# Nanobody interface with an Acinetobacter DUF1311 domain-containing protein

Target sequence: MKKIVLLGICLASSLTFAAGQDTDACNELADLAAAVMQQRQDGVPLETQERIALEFEDESKALYEEIVQASYEQPIYRTDLVKQQSVEKIRKQYFELCMAAEKVH

Starting nanobody: QVKLEESGGGLVQAGGSLRLSCAASGSTSGIKIMGWFRQAPGKEREFVADINLDDGRTYYADSVKGRFTIYRDNYKNTVYLQMNSLKPEDTAVYYCNAFDLRRVVFYWGQGTQVTVSS

Predicted starting complex, target first:
Amino acid sequence: MKKIVLLGICLASSLTFAAGQDTDACNELADLAAAVMQQRQDGVPLETQERIALEFEDESKALYEEIVQASYEQPIYRTDLVKQQSVEKIRKQYFELCMAAEKVH
Amino acid sequence: QVKLEESGGGLVQAGGSLRLSCAASGSTSGIKIMGWFRQAPGKEREFVADINLDDGRTYYADSVKGRFTIYRDNYKNTVYLQMNSLKPEDTAVYYCNAFDLRRVVFYWGQGTQVTVSS
């Protein structure tokens, strides 16, 4: 099983192949991406996300910062419908990226 | 679930002061950052100040530095925003927020109106 480098847990896991574990990890990543995009759409400034990133270490910090960059490259949309769509879009994108990474090696 | 209750808003003359309060209740153990945002009519919500509840570090928007002070009461999961030297451009709805680090989720209050008359 290919390991997903998510939070600091990935440093400790040279690991076993389990389809349920892969799906759970990819759901956690997707949920994180959705949460960060929701904060972007709610008007949370980039500086706040940069301070939050300091609470993470190593690969988890790098992953959080990538998600922040991806989210903050998008505008704050005008309507609640489009805001919700942007959150769901980035969730789906990260889930699919994660599931594809699990399959590559 | 977390509930945030703001108080302390009102009408004040320019140059005056107000103190906002925000009390967090419910499942608050994961909350590590609390703060304030504001939204003036026709504008996007903007950051005002926040505080880390563990170490007391504070951050301020440039527009309020030196005039506003955020501080905490750890026993009550309550934060305060002391607003001095108020200006008409400080007129907005002020929203308390709390960040749960474990869930990576923000909670929002319903807002309190601050109106600064010239």
């Amino acid at each position: 099983m290919k390991k997903i480098v998510l939070l600091g847990i990935c440093l400790a896991s040279s690991l076993t192949f389990a389809a349920g574990q892969d799906t759970d990890a990819c759901n956690e990543l997707a949920d994180l991406a959705a949460a960060v995009m929701q904060q972007r759409q709610d008007g949370v400034p980039l500086e706040t996300q940069e301070r939050i990133a300091l609470e993470f270490e190593d690969e988890s910090k790098a992953l959080y910062e990538e998600i922040v960059q991806a989210s903050y490259e998008q505008p704050i949309y005008r309507t609640d419908l489009v805001k919700q769509q942007s959150v769901e879009k980035i969730r789906k994108q990260y889930f699919e990226l994660c599931m594809a990474a699990e399959k590559v090696h | 679930q977390v509930k945030l209750e703001e108080s302390g808003g009102g009408l004040v003359q320019a140059g005056g002061s107000l103190r906002l309060s925000c009390a967090a209740s419910g499942s608050t153990s994961g909350i590590k950052i609390m703060g304030w945002f504001r939204q003036a009519p026709g504008k996007e919500r903007e950051f005002v100040a926040d505080i880390n509840l563990d170490d007391g570090r504070t951050y301020y928007a440039d527009s309020v530095k030196g005039r506003f002070t955020i501080y905490r009461d750890n026993y009550k999961n309550t934060v305060y925003l002391q607003m001095n030297s108020l200006k008409p451009e400080d007129t907005a709805v002020y929203y308390c927020n709390a960040f749960d680090l474990r869930r990576v989720v923000f909670y929002w209050g319903q807002g309190t109106q601050v109106t600064v008359s010239s």

The site on this DUF1311 protein is mostly helical. It combines hydrophobic target residues (L32, A35, V44, P45, I52, F56) with polar and charged ones (Q39, D42, R51, E55). At the start, the binder's CDR2 faces target R51 and E55, while CDR3 covers much of the hydrophobic surface. Framework residues F37, F47 and W108 meet the target stretch from D42 to P45.

Numbering is sequential along each chain and follows no antibody scheme. All structures and outcomes here are model predictions, untested by experiment. Each mutant is built on and compared with the working design, the best sequence up to that point.

## The CDR2 and CDR3 contact surface

The first mutant combines D to S at position 50, F to G at position 99 and F to L at position 106. Binder D50 forms a salt bridge with target R51, F99 rests on target I52, and F106 lies against target Q39, V44 and I52. Predicted affinity is much lower, and the binder cannot be placed reliably. Losing a charge pair and two aromatic rings probably strips away too much, though the separate costs are unresolved.

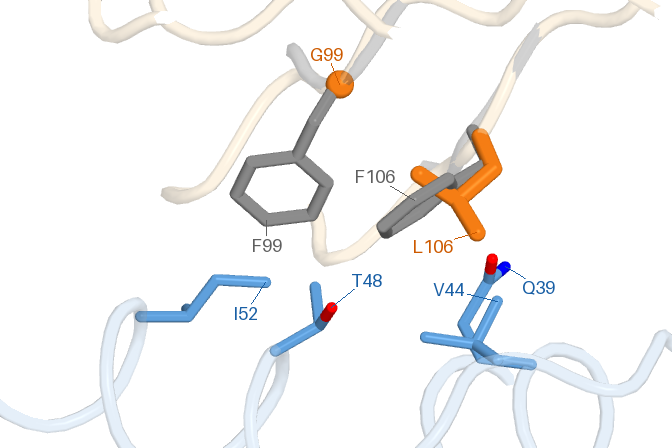
F to L at position 106 and F to G at position 99 are overlaid on the earlier pose, with old side chains gray, new ones orange and target Q39, V44, T48 and I52 blue. The close-ups each come from a single predicted structure, whose polar contacts are dashed; the discussion ignores those that don't recur across predictions.

Next come D to T at position 50, L to K at position 101 and F to W at position 106. Alongside the D50 and F106 contacts above, this involves binder L101, which touches target E55 and F56. The mutant underperforms severely in silico, with no dependable pose. Lysine could in principle pair with target E55, but the missing acid, a charge beside target F56 or the bulkier tryptophan may outweigh that.

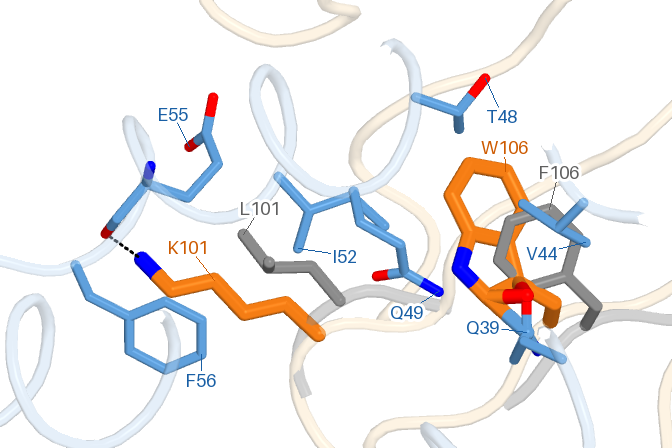
F to W at position 106 and L to K at position 101 appear with target Q39, V44, I52, E55 and F56.

## The edges of the three loops

V to I at position 105 enlarges a CDR3 residue that only grazes target Q39. Predicted affinity is essentially unchanged, and the starting sequence remains the working design. Isoleucine makes no lasting target contact, so its extra carbon presumably has nothing to rest against.

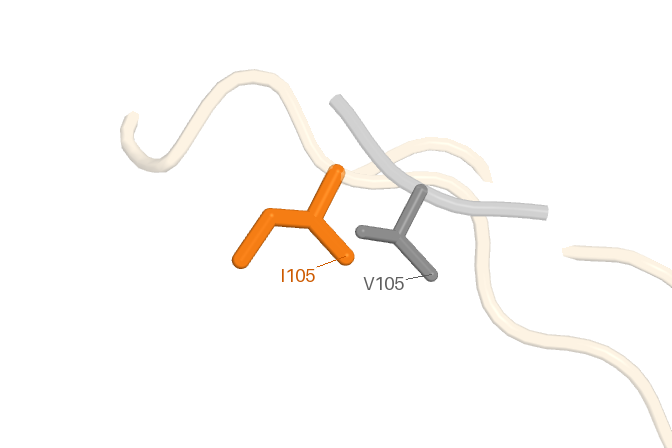
V to I at position 105 is shown with no target residue near enough to draw.

In CDR1, I to L at position 33 reshapes a side chain in light contact with target I52. The mutation is predicted to weaken binding and is not kept. The modelled pose is uncertain, so contacts cannot explain why moving a branch point matters here.

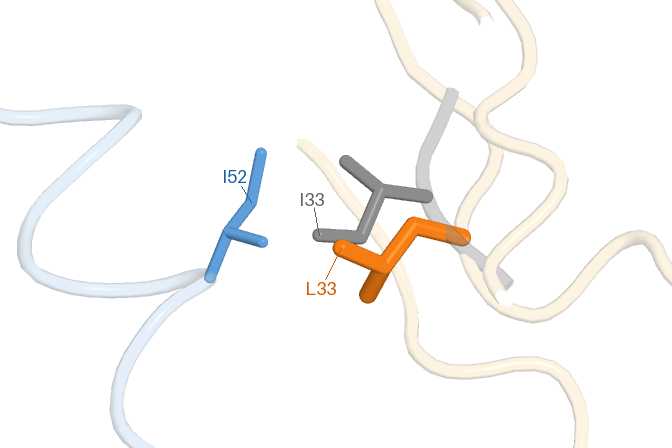
I to L at position 33 is shown beside target I52.

L to V at position 53 shortens a CDR2 residue with no regular target partner. The mutant performs about equally in silico and is not carried forward. Valine also stays clear of the target. Elsewhere, binder R45 gains a hydrogen bond to the backbone of target D42 while W108 loses its bond to that residue, possibly an even trade.

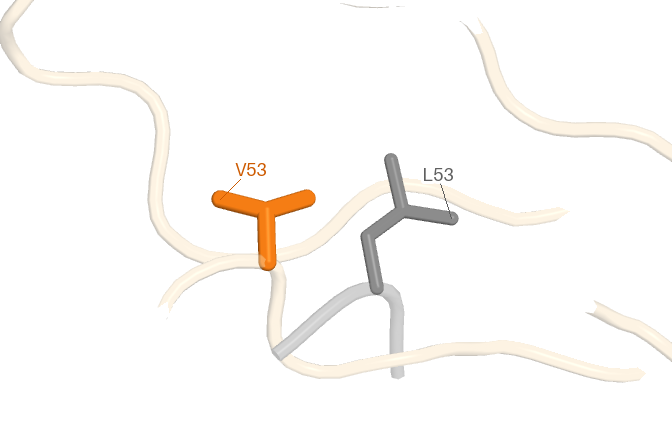
L to V at position 53 has no target residue within drawing range.

## CDR1 and the region facing target R51 and E55

One mutant joins I to L at position 33, N to D at position 52 and R to A at position 57. Beforehand, binder I33 brushes target I52, N52 brushes target E55, and R57 forms a salt bridge with that same glutamate. The combination is predicted to strengthen binding greatly, and all three mutations enter the working design.

Binder L33 now lightly touches target T48, R51 and I52, A57 has no stable contact, and D52 sits near the like charge of target E55. Binder V104 gains a backbone hydrogen bond to target Q39, while W108 loses its hydrogen bond to target D42. The local charge changes look unfavorable and do not explain the gain, although the loops may settle better overall. Since L33 alone underperforms, either its effect depends on context or the other mutations more than offset it.

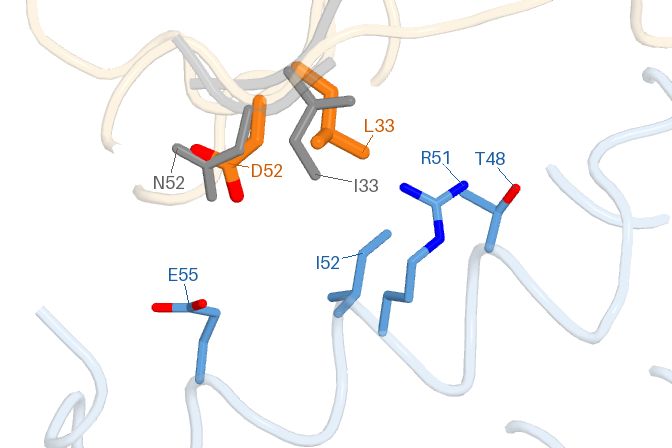
I to L at position 33 and N to D at position 52 are drawn with target T48, R51, I52 and E55.

S to F at position 29 puts a ring on a CDR1 site that does not engage the target. Predicted affinity is lower, so serine stays. Phenylalanine finds no partner either, and binder W108 regains its hydrogen bond to target D42. These contacts leave the decline unexplained.

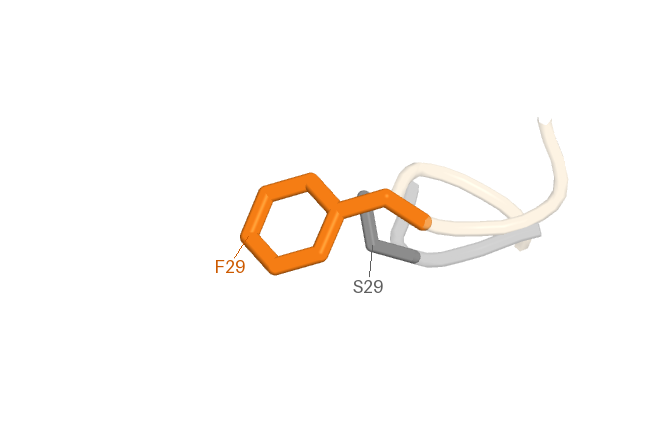
S to F at position 29 appears without target residues, none being close enough.

D to G at position 50 removes the side chain that pairs with target R51. This is predicted to weaken binding sharply, and no reliable pose emerges. As a lone mutation, it suggests that the salt bridge is an anchor, although glycine may also loosen the backbone. That reading fits the earlier mutants carrying serine or threonine here.

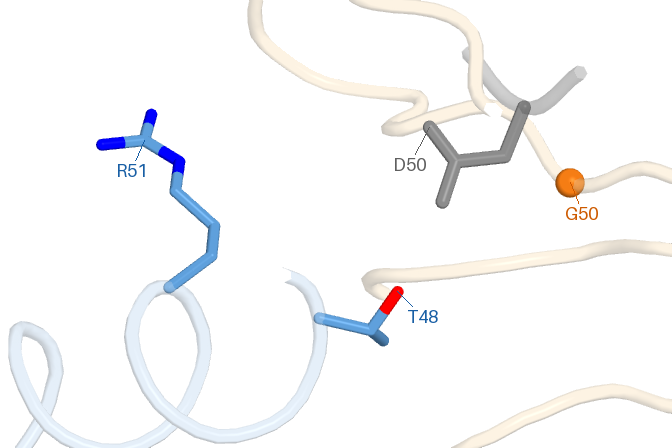
D to G at position 50 is shown facing target T48 and R51.

## Packing along the target's R51 to E55 stretch

L to F at position 101 replaces a CDR3 leucine that lies against target E55. The mutant underperforms by a wide margin in silico. The ring keeps that contact and reaches target I4, but binder D54 comes close to the like-charged E55. Also gone are the salt bridge from binder K32 to target E55, the V104 backbone bond to target Q39 and the F106 contact with target V44. The larger residue appears to disturb the fit around it.

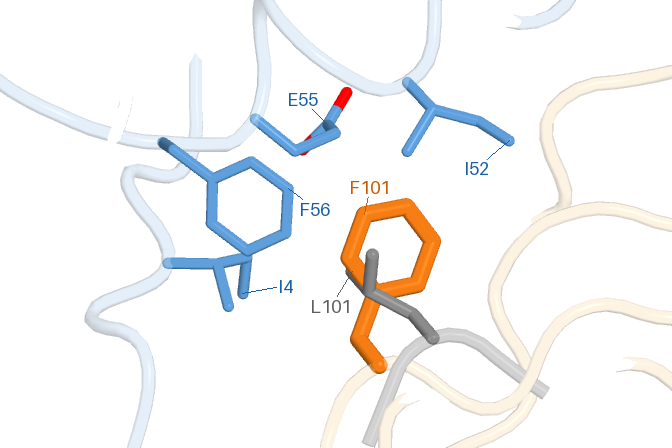
L to F at position 101 sits among target I4, I52, E55 and F56.

F to D at position 99 exchanges the ring covering target I52 for a short acid. Predicted affinity is far lower. The binder adopts a different pose, in which D99 only skims target V82 and Q85. Burying a carboxylate against isoleucine is costly, which probably disfavors the original arrangement.

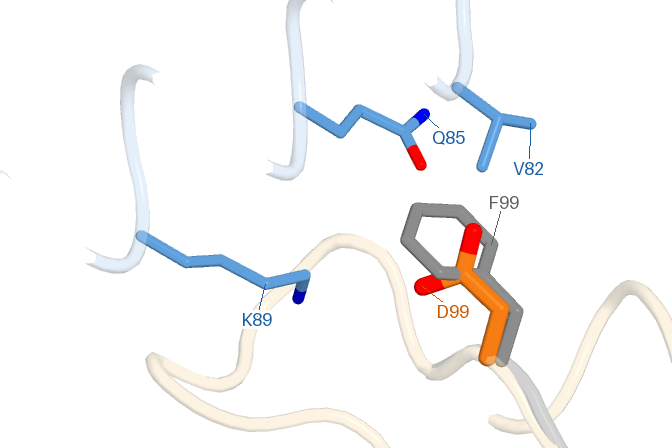
F to D at position 99 is shown near target V82, Q85 and K89, with the old binder overlaid on the new pose.

Y to V at position 59 alters the CDR2 residue that leans on target R51. In silico, this mutant underperforms heavily. The pose shifts, and valine meets target P45 and E47. Binder E44 and R45 gain salt bridges to target K83 and D42 respectively, but the V104 backbone bond to target Q39 is lost. Tyrosine's broad face against arginine likely holds the binder in register in a way valine cannot.

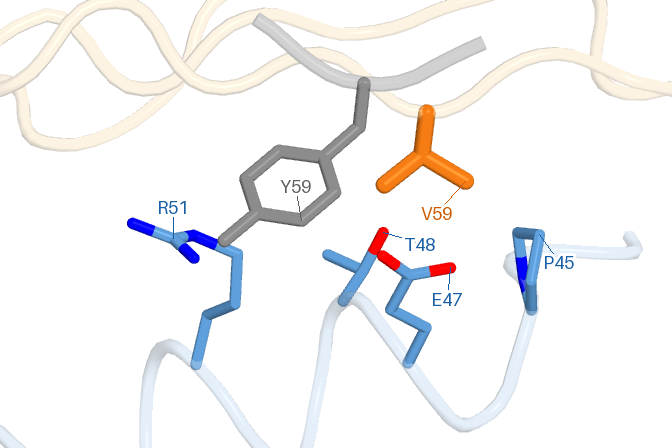
Y to V at position 59 appears with target P45, E47, T48 and R51.

## The CDR1 flank

L to F at position 33 adds bulk where leucine lightly touches target T48, R51 and I52. The change is predicted to weaken binding, and leucine is retained. The ring makes only glancing contact with target R51 and I52 and none with T48, suggesting that extra size buys no better packing.

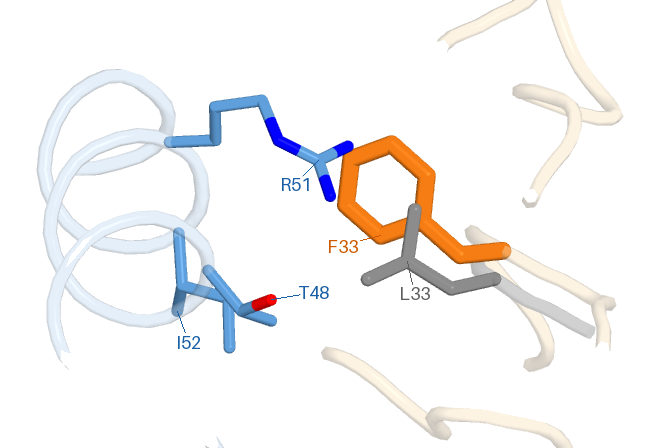
L to F at position 33 is drawn beside target T48, R51 and I52.

G to D at position 30 adds an acid where glycine has no persistent target contact. This mutant outperforms the working design in silico and replaces it. D30 has no persistent contact either, but binder D52 is no longer close to target E55. Relief of that repulsion may contribute, as may longer-range attraction to target K2, though neither is established.

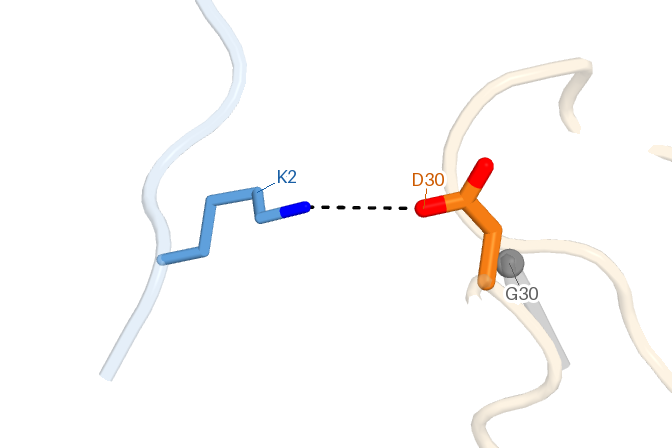
G to D at position 30 is shown with target K2.

## The patch around target L32 and the loops near E55

V to L at position 104 lengthens a CDR3 residue that nestles against target L32 and Y64 and bonds through its backbone to target Q39. Predicted affinity is lower, so valine stays. Leucine preserves the hydrogen bond and the L32 contact but trades target Y64 for F56. The compact, beta-branched valine may simply match this surface better.

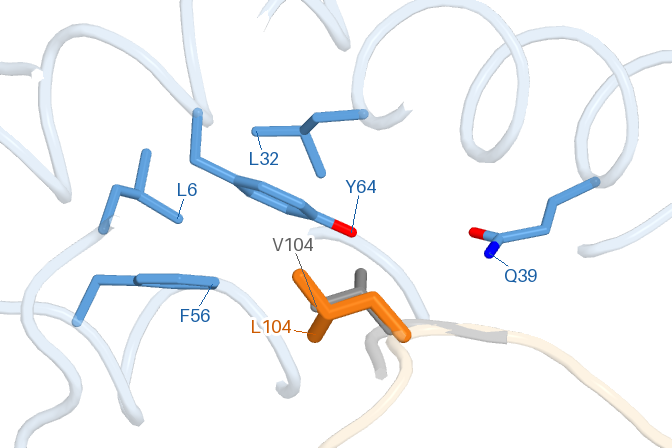
V to L at position 104 is surrounded by target L6, L32, Q39, F56 and Y64.

Another mutant carries K to L at position 32, D to I at position 52 and V to F at position 104. Binder K32 lies along target E55 and forms a salt bridge with it, D52 has no regular partner, and V104 makes the contacts just described. Together the mutations are predicted to weaken binding, and none is kept.

The new leucine touches target I52 and E55, the isoleucine meets target R51, and the phenylalanine spreads over target L32, A35, I52, F56 and Y64. Binder D50 and A57 gain hydrogen bonds to target T48 and R51 respectively. However, the K32 salt bridge and the backbone bond to target Q39 disappear, as does the packing of Y59 on target R51 and W108 on target D42. The added hydrophobic contact apparently does not repay these losses, though no single mutation can be blamed.

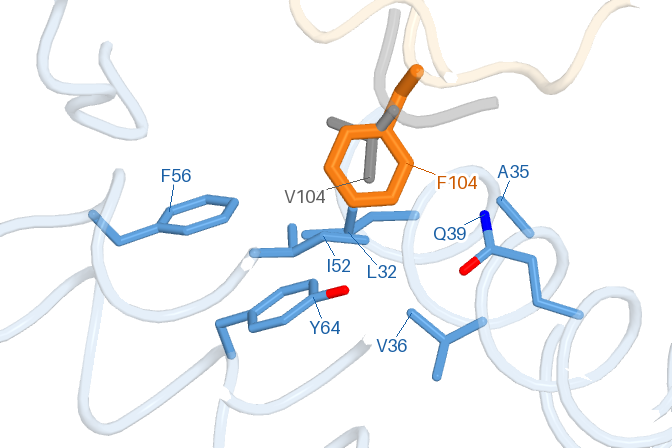
V to F at position 104 is shown with target L32, A35, Q39, I52, F56 and Y64.

K to L at position 32 also appears together with D to N at position 52 and R to G at position 102. Of the old residues, only K32 consistently engages the target, at E55. Predicted affinity is much lower, and the binder's placement is uncertain. Both mutants lacking K32 underperform, consistent with a useful salt bridge, but neither isolates it. Glycine could also make CDR3 too flexible.

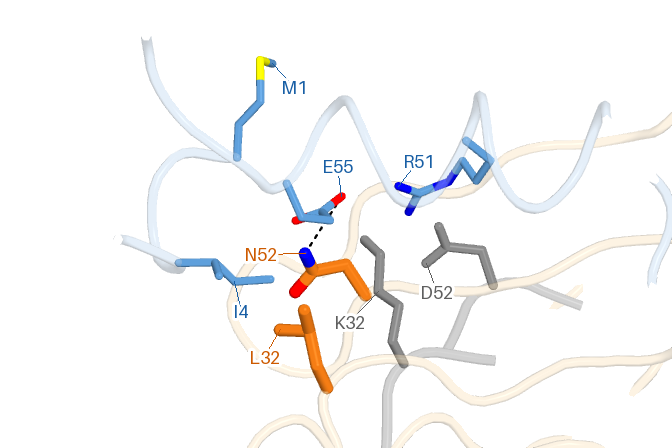
K to L at position 32 and D to N at position 52 appear with target M1, I4, R51 and E55.

## The whole interface

The best design overall carries G to D at position 30, I to L at position 33, N to D at position 52 and R to A at position 57. Its predicted affinity is far higher than that of the starting nanobody, and its interface is modelled with confidence.

Final nanobody: QVKLEESGGGLVQAGGSLRLSCAASGSTSDIKLMGWFRQAPGKEREFVADIDLDDGATYYADSVKGRFTIYRDNYKNTVYLQMNSLKPEDTAVYYCNAFDLRRVVFYWGQGTQVTVSS

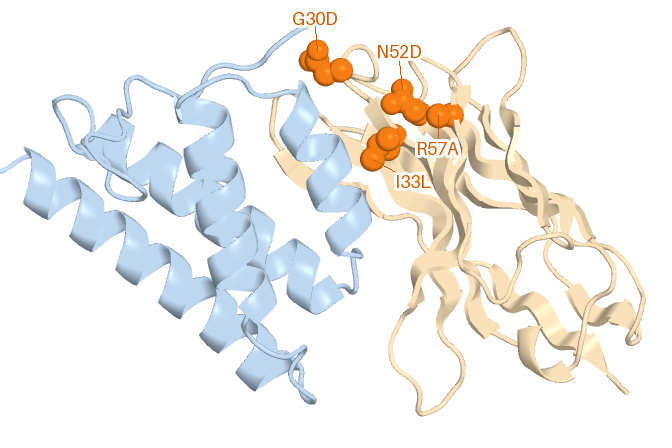
The final complex has the target in pale blue and the binder in pale orange, with side chains that differ from the start as orange spheres.

The predictions favor a binder that sets matched charges beside closely fitted hydrophobic residues. Single mutations give the clearest support to an acid at position 50 and tyrosine at 59 for target R51, a hydrophobic ring at 99 for target I52, and leucine at 101 against target E55. Compact valine at 104 suits target L32 and Y64, with its backbone bonded to target Q39.

Other modelled contacts are not tested in isolation. Binder K32 and E44 form salt bridges with target E55 and K83 respectively, and the aromatic F37, F47, F106 and W108 cover target Q39, D42, V44 and P45. Binder L33, D52 and A57 are favored as a set, and D30 adds a predicted gain without steady contact.

The predictions argue against removing the acid at 50, placing an acid at 99, shrinking the ring at 59 to valine, or adding bulk at 29, 33, 101 or 104. On this target they favor preserving the fit of the existing anchors over adding hydrophobic contact at their expense.